Client: The target is a thioredoxin from Candidatus Poseidoniales, possibly just one domain of it. The binder is an antibody Fv.

Target: MHLRAMTHVDEALGQGGRITLLVIGRPGCDDCTRWHHELEQWEGSPLLDIVTLNIRSDLGSSFKEANTWASHIDMVPFNVLYVNGEACAHWNGGQLTGLTDRLAQTGGSPSS

Starting binder: VH: QVQLKESGPGLVAPSQSLSITCTVSGFSLTDYEVNWVRQPPGKGLEWLGMILLNGSAEYNSALKSRLSISKDNSKSQVFLKMNSLHTDDTARYYCARAKGKGFAYWGQGTTLTVSS VL: DIQMTQSPASLSASVGETVTITCRASGNINGYLAWYQQKQGKSPQLLVYYADKLADGVPSRFSGSGSGTQYSLKINSLQPEDFGSYYCQHFYSNTITFGGGTKLEIK

Predicted complex (target, then binder):
């Protein structure tokens, strides 16, 4: 799957029948690097978009201000699944089964 | 190695129902969506629908009233059912799986002829 | 649903020529567009995904471009094996549509 960096704190995630996986990490996180690599090798879903955020960046600080639950993230990589513009699942860890199990629960196309 | 293979009845009379099976290997249906596409002779590709990870389906809006897509994860099978067949439903029927944002894997297709 | 308008519907060209096929979406699809080649009697084959990314094993004479609602497939220096039909398709929504196709024939 292609990974793209978040560009704006108010970016619309999980809109238009799409699902967005937000992957939150930090510089120097080896587990984050391994998770990104695993996601890049994964063939994925045509309905899924993958967006990355460096929690230590200026954008990361703005994101925590807009999403108060994110201030409690103490372990990375941290994952958030967005459907219909709403965060519907969040978890820490970099295992593909964690993602695919949650995608199977959400159905891949919640707007229809 | 990712593989998809369609199997169907070949010839069906008008007003009857179609059932086509896509058997997959090299991946799990719990991890990937599968899509159905058809092609009438000498015509273009038409997307029919998609079976989602949770077992629900999305359909081409023009055909939705006649289509049903389901799967059996344990048998690695996806099923396409179509009711009230017309001669215009004569086509080659494919199942396909995406790699990211493109259908990288296609079955060989199976031909359905709808004729008296 | 987003509709795809593909042009031209047919095209004649000689080996060694460069051709361009275009696809227009009825709404912004943010580069979520794929191109396929289909030779007569065969399954479609993915050429390009995400508007400009070449699929594995596809020759570099193929290239995709575009953004928003306007997309193109360019084939440089046509080879005999390039003749066949070409289709665009979007992955922007969960109701997927193909373009009408372009038949590329030898002149």
């Amino acid at each position: 799957m292609h990974l793209r960096a978040m560009t704006h704190v108010d970016e619309a995630l999980g809109q238009g029948g799409r699902i967005t996986l937000l992957v939150i990490g930090r510089p120097g996180c080896d587990d984050c690097t391994r998770w990104h690599h695993e996601l890049e090798q994964w063939e994925g879903s045509p309905l899924l978009d993958i967006v990355t955020l460096n929690i230590r960046s200026d954008l990361g600080s703005s994101f925590k201000e807009a999403n108060t639950w994110a201030s409690h993230i103490d372990m990375v990589p941290f994952n958030v699944l967005y459907v219909n513009g709403e965060a519907c699942a969040h978890w820490n860890g970099g295992q593909l089964t964690g993602l695919t199990d949650r995608l199977a629960q959400t159905g891949g196309s919640p707007s229809s | 190695q990712v593989q998809l293979k369609e199997s169907g009845p070949g010839l069906v009379a008008p007003s009857q129902s179609l059932s086509i099976t896509c058997t997959v290997s090299g991946f799990s249906l719990t991890d990937y969506e599968v899509n159905w596409v058809r092609q009438p002779p000498g015509k273009g590709l038409e997307w029919l629908g998609m079976i989602l990870l949770n077992g629900s389906a999305e359909y081409n809006s023009a055909l939705k009233s006649r289509l049903s897509i389901s799967k059996d994860n344990s048998k690695s099978q996806v099923f396409l059912k179509m009711n009230s067949l017309h001669t215009d439903d004569t086509a080659r029927y494919y199942c396909a799986r995406a790699k990211g944002k493109g259908f990288a894997y296609w079955g060989q297709g199976t031909t359905l002829t709808v004729s008296s | 649903d987003i509709q795809m308008t593909q042009s031209p519907a047919s095209l004649s060209a000689s080996v060694g020529e460069t051709v361009t096929i275009t696809c227009r979406a009825s709404g912004n699809i943010n580069g979520y567009l794929a191109w396929y080649q289909q030779k007569q009697g065969k399954s479609p084959q993915l050429l390009v995904y995400y508007a400009d990314k070449l699929a594995d094993g596809v020759p570099s004479r193929f290239s995709g471009s575009g953004s928003g609602t306007q997309y193109s497939l360019k084939i440089n220096s046509l080879q005999p094996e390039d003749f066949g039909s070409y289709y665009c398709q979007h992955f922007y929504s969960n109701t997927i549509t193909f373009g009408g196709g372009t038949k590329l024939e030898i002149k």

Where is the site?

Consultant: It centres on the loop from Trp42 to Leu47, with neighbouring Arg18, Asp49 and the helix around Leu103. Binder residues carry HC (heavy chain) or LC (light chain); the rest are the target's. Each chain is numbered sequentially. All structures and outcomes here are computed at the interface, not measured.

Client: The starting binder is our baseline. HC Tyr105 hydrogen-bonds to Glu43, and LC Phe91 rests on Pro46. Do HC Y105H and LC F91R cost affinity?

Consultant: Yes, a large loss is predicted, with no reliable pose. Histidine may not reach Glu43, or arginine may sit badly against proline's nonpolar ring.

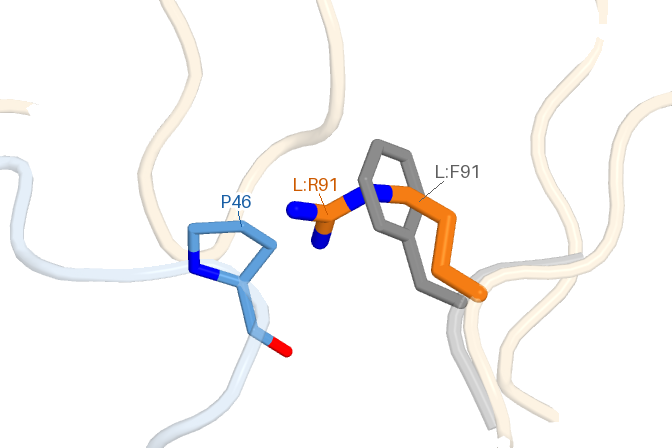
LC F91R overlaid on the baseline pose near Pro46, with the old side chain gray, the new orange and the target blue. Only one of the repeated predictions is pictured each time, with dashes for its possible hydrogen bonds; the text goes by what most predictions agree on, which may be fewer bonds.

Client: HC Asn54 touches Gly107, and HC Lys99 salt-bridges Glu43. Do HC N54L and HC K99R make a better binder?

Consultant: No, a far poorer one in the model, with no dependable pose. The charge is retained, so bulk or shape at either position may be responsible.

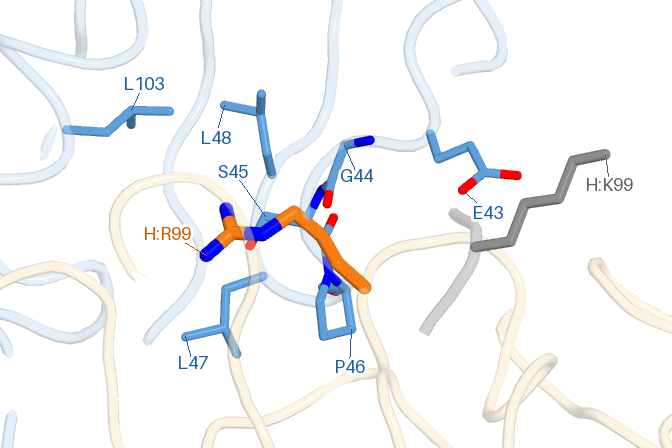
HC K99R overlaid on the baseline pose, near Glu43 through Leu48.

Client: HC Glu33 hydrogen-bonds to Ser45. Is binding worse with HC E33D, plus LC F91L at the Pro46 contact?

Consultant: Yes, predicted binding is much worse, and the pose is uncertain. Aspartate, one carbon shorter, may miss Ser45, though its effect isn't isolated.

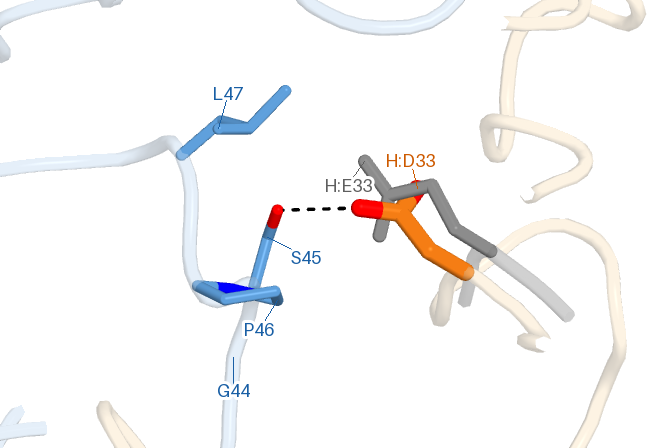
HC E33D beside Gly44 through Leu47.

Client: HC Asp31 grazes Trp42 and Thr100, while HC Tyr32 lies against Glu43 and Gly44. Do HC D31L and HC Y32F lose affinity?

Consultant: No, predicted affinity is preserved. Leucine meets Thr100 and phenylalanine still covers Glu43, so the hydroxyl seems dispensable in this setting. The baseline stays.

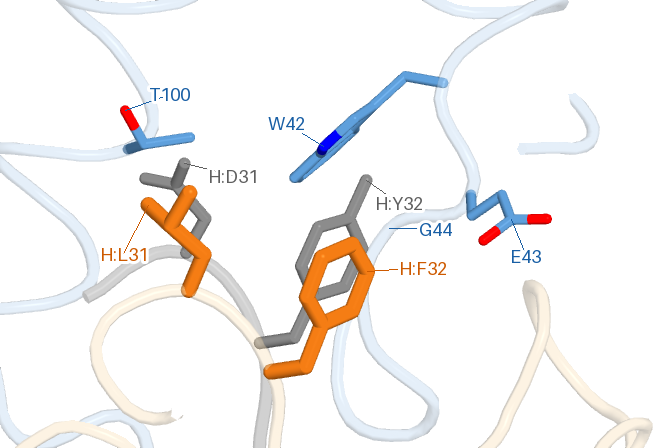
HC Y32F and HC D31L near Trp42, Glu43 and Thr100.

Client: HC Leu52 contacts Gly107 and Ser109, and HC Asn54 contacts Gly107. Is the HC L52A, HC N54G design better?

Consultant: No, they're computed to be on par, so the baseline holds. Both small residues only skim the target. Contacts with Leu47 and His2 disappear, perhaps offset by HC Tyr32 gaining Trp42 and a hydrogen bond to Glu43's backbone.

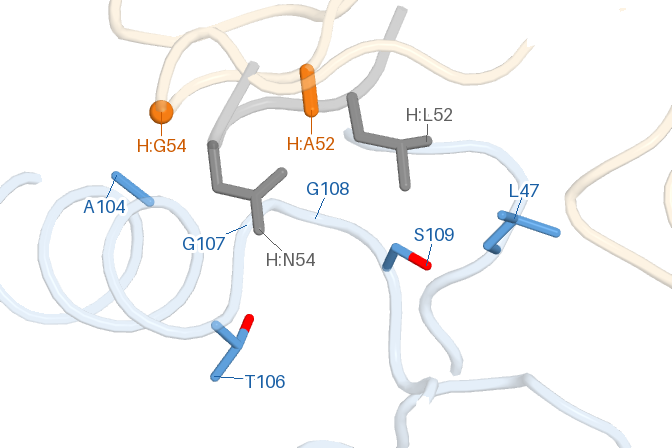
HC L52A and HC N54G near Ala104, Gly107 and Ser109.

Client: LC Ser93 brushes Gly16 and Leu47. Is LC S93E worse, paired with HC Y105F at the Glu43 contact?

Consultant: Yes, far worse by prediction, with no trustworthy pose. Phenylalanine cannot hydrogen-bond to Glu43, a plausible cause, but the added charge may contribute.

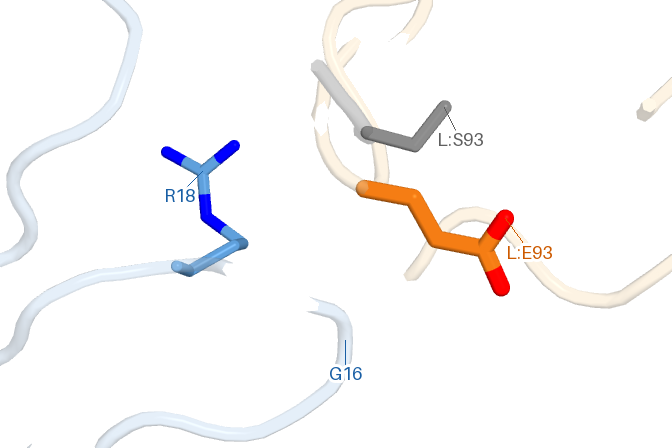
LC S93E near Gly16 and Arg18.

Client: HC Glu58 hydrogen-bonds to Ser109. Does HC E58Y, with HC N54S at the Gly107 contact, lose affinity?

Consultant: No, it gains predicted affinity and becomes the baseline. Tyrosine lies against Leu47 and Pro110, serine meets Ala104, and HC Tyr32 picks up Trp42. An aromatic ring probably suits that nonpolar patch better than a carboxylate.

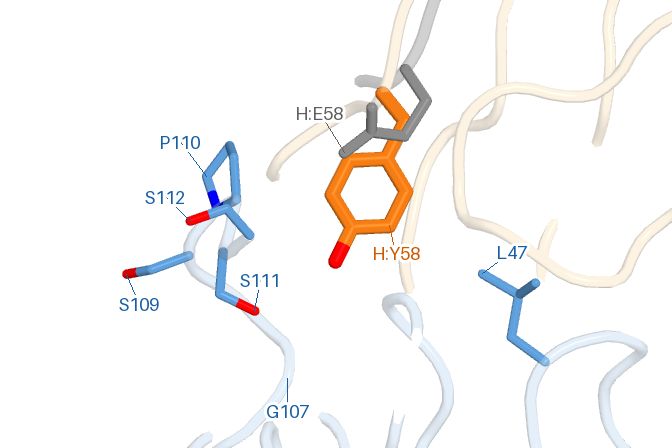
HC E58Y near Leu47, Ser109 and Pro110.

Client: LC Tyr32 contacts Arg18 and hydrogen-bonds to Asp49. Is LC Y32E better, with HC E33L at the Ser45 contact?

Consultant: No, modelled binding is much poorer, and no convincing pose emerges. Leucine cannot hydrogen-bond to Ser45, and glutamate may repel Asp49.

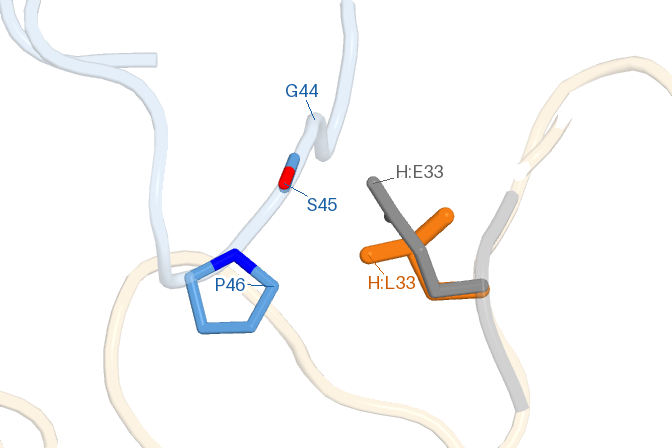
HC E33L overlaid on the baseline pose, beside Gly44, Ser45 and Pro46.

Client: HC Tyr32 covers Trp42 through Gly44, and HC Tyr58 covers Leu47 and Pro110. Are HC Y32R and HC Y58N worse?

Consultant: Yes, predicted binding is worse. Arginine salt-bridges Glu43, but asparagine finds no lasting contact. The pose shifts, taking HC Leu53 and HC Ser54 off the helix. The new bridge apparently cannot make up for the lost packing.

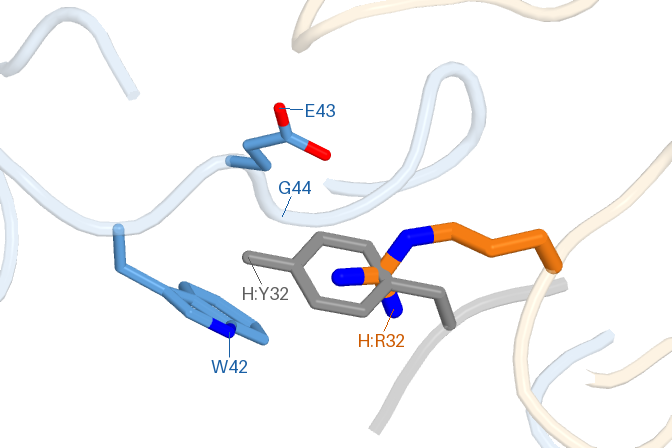
HC Y32R beside Trp42, Glu43 and Gly44.

Client: Do HC D31G, at the faint Trp42 and Thr100 contact, and HC Y32P, over Trp42 through Gly44, lose affinity?

Consultant: Yes, the expected loss is large, and the pose is unreliable. The aromatic ring is gone, and glycine followed by proline may reshape the binder's loop.

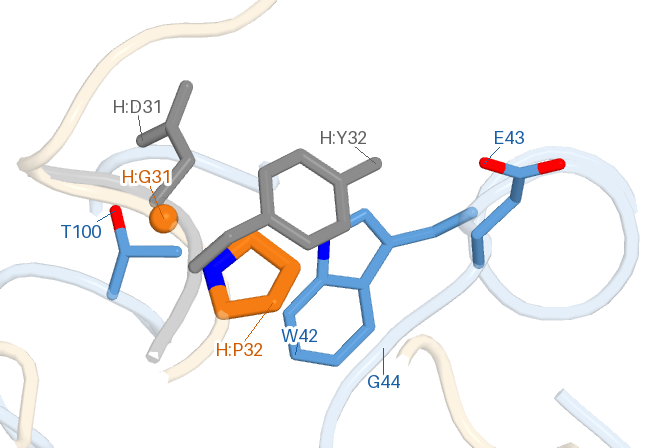
HC Y32P and HC D31G overlaid on the baseline pose, near Trp42, Glu43 and Thr100.

Client: LC Phe91 touches Pro46 and bonds to Arg18 through its backbone; LC Ser93 skims Gly16 and Leu47. Are LC F91A and LC S93T better?

Consultant: Yes, this is predicted to be the better binder, and it is the new baseline. Alanine keeps the backbone bond but leaves Pro46, while threonine touches as lightly as serine. These contacts don't explain the gain.

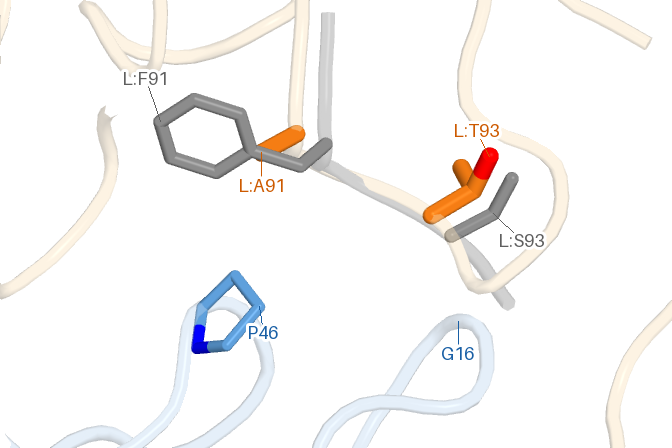
LC F91A and LC S93T near Gly16 and Pro46.

Client: HC Leu53 sits against Thr100, Leu103 and Ala104, and HC Arg97 salt-bridges Glu43. Are HC L53F and HC R97F worse?

Consultant: Yes, computed binding is far worse, with no credible pose. The salt bridge becomes impossible, and the larger ring may crowd the helix.

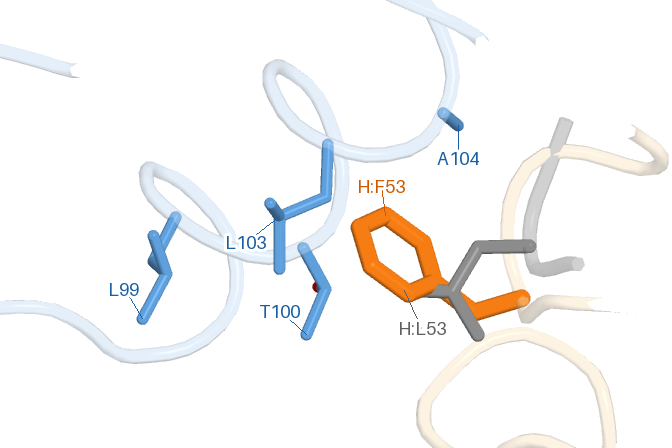
HC L53F overlaid on the baseline pose, near Thr100, Leu103 and Ala104.

Client: HC Asp31 still only grazes Trp42 and Thr100, and LC Tyr50 grazes His2. Do HC D31V and LC Y50V lose affinity?

Consultant: No, predicted affinity rises, making this the baseline. HC Val31 nestles against Trp42, while LC Val50 has no stable contact. Nonpolar packing on tryptophan may help, though either substitution could contribute.

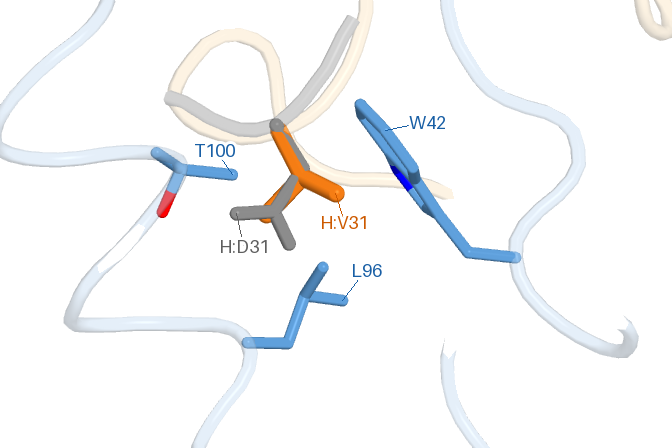
HC D31V near Trp42, Leu96 and Thr100.

Client: HC Lys101 salt-bridges Asp49, touches Pro46 and bonds to Leu48's backbone, close to the like-charged Arg18. LC Ala91 has its backbone bond to Arg18. Are HC K101R and LC A91L better?

Consultant: No, they're on par in the model, so the baseline stays. All those interactions persist. Since leucine is tolerated here, HC E33D looks the likelier cause of the earlier loss with LC F91L.

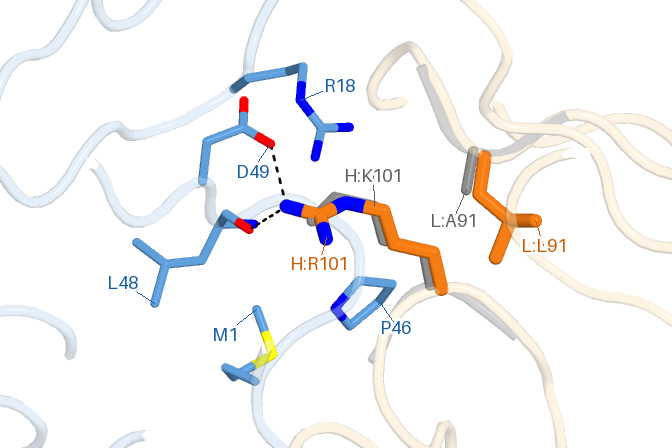
HC K101R and LC A91L near Arg18, Pro46 and Asp49.

Client: HC Tyr32 now bonds to Glu43's backbone, and HC Tyr58 to Ser109's while covering Leu47. Are HC Y32F and HC Y58H worse?

Consultant: Yes, much worse by prediction. Both hydrogen bonds vanish. Phenylalanine keeps its packing, but histidine hardly reaches Leu47. HC Y32F was tolerated before, which points toward HC Y58H, although that earlier baseline lacked the Glu43 backbone bond from this tyrosine.

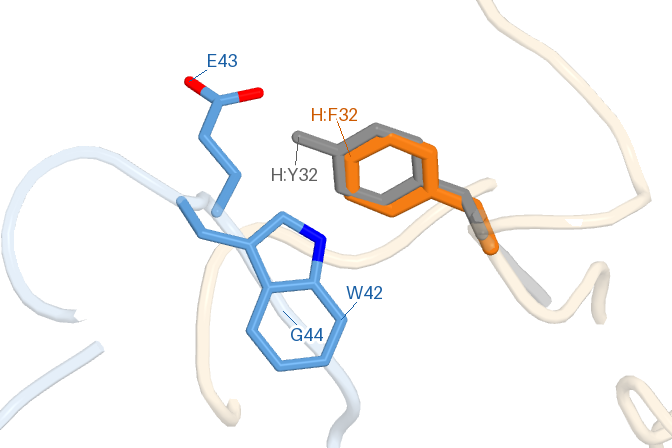
HC Y32F beside Trp42, Glu43 and Gly44.

Client: HC Val31 rests on Trp42. Does HC V31I lose affinity, with HC Y58K at the Leu47 and Ser109 contact?

Consultant: Yes, a loss is predicted. Isoleucine keeps Trp42 and lysine touches Leu47, but the Ser109 bond goes. Losing tyrosine's ring and hydroxyl is the likelier cause.

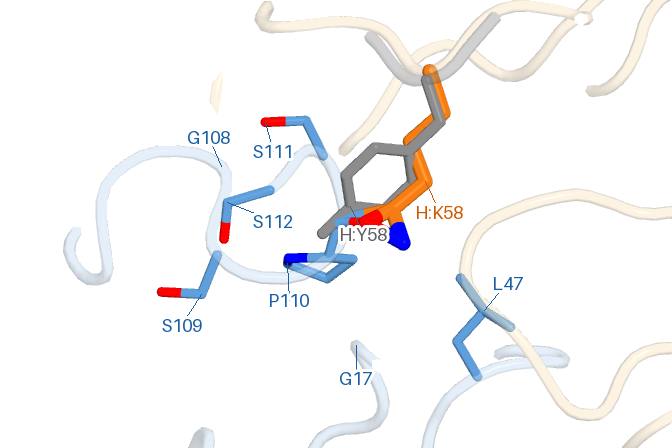
HC Y58K near Leu47, Ser109 and Pro110.

Client: HC Thr30 brushes Thr100, and HC Ser54 meets Ala104 and Gly107. Are HC T30S and HC S54Y better?

Consultant: No, modelled binding is far poorer. HC Ser30 still brushes Thr100, but tyrosine keeps only Ala104, which HC Leu53 loses. Bulk at HC position 54 may crowd the helix, consistent with the loss involving leucine there.

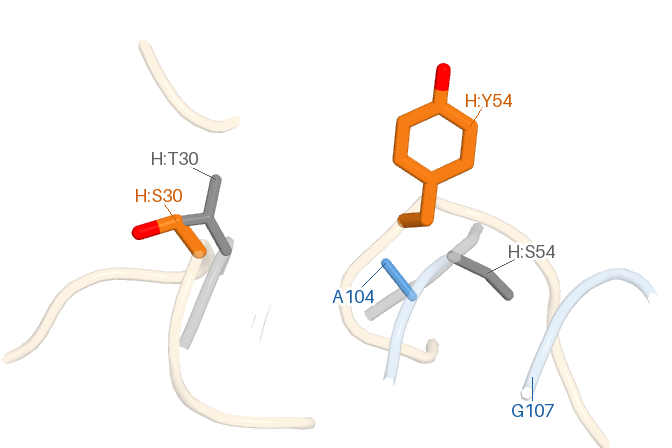
HC S54Y and HC T30S, with the target's Ala104 and Gly107.

Client: Which design is best overall?

Consultant: The one carrying HC D31V, N54S and E58Y with LC Y50V, F91A and S93T. Its predicted binding is far better than the starting binder's, with a confidently modelled interface.

Final binder: VH: QVQLKESGPGLVAPSQSLSITCTVSGFSLTVYEVNWVRQPPGKGLEWLGMILLSGSAYYNSALKSRLSISKDNSKSQVFLKMNSLHTDDTARYYCARAKGKGFAYWGQGTTLTVSS VL: DIQMTQSPASLSASVGETVTITCRASGNINGYLAWYQQKQGKSPQLLVYVADKLADGVPSRFSGSGSGTQYSLKINSLQPEDFGSYYCQHAYTNTITFGGGTKLEIK

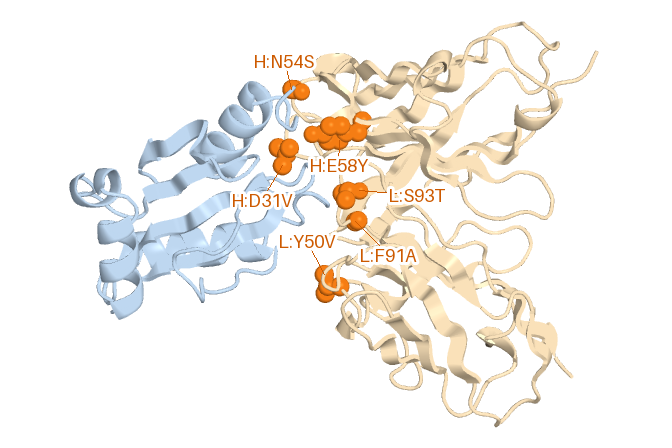
The final complex, with the target pale blue, the binder pale orange and the changed side chains as orange spheres.

Client: What does this target want from a binder?

Consultant: The predictions favor surrounding Glu43 with positive charges and hydrogen-bond donors: HC Arg97, HC Lys99 and HC Tyr105. They favor HC Glu33 for Ser45, and LC Tyr32 plus lysine or arginine at HC 101 for Asp49. Around that polar core, they favor tyrosines at HC 32 and HC 58, valine at HC 31 against Trp42, and HC Leu53 on the helix with a small residue at HC 54. LC 91 seems to need its backbone bond to Arg18 more than a ring.

Substitutions came in pairs, so individual effects remain inferences. Still, the predictions argue against removing Glu43's partners, shortening HC Glu33 or making it nonpolar, enlarging HC 54, and replacing HC Tyr58.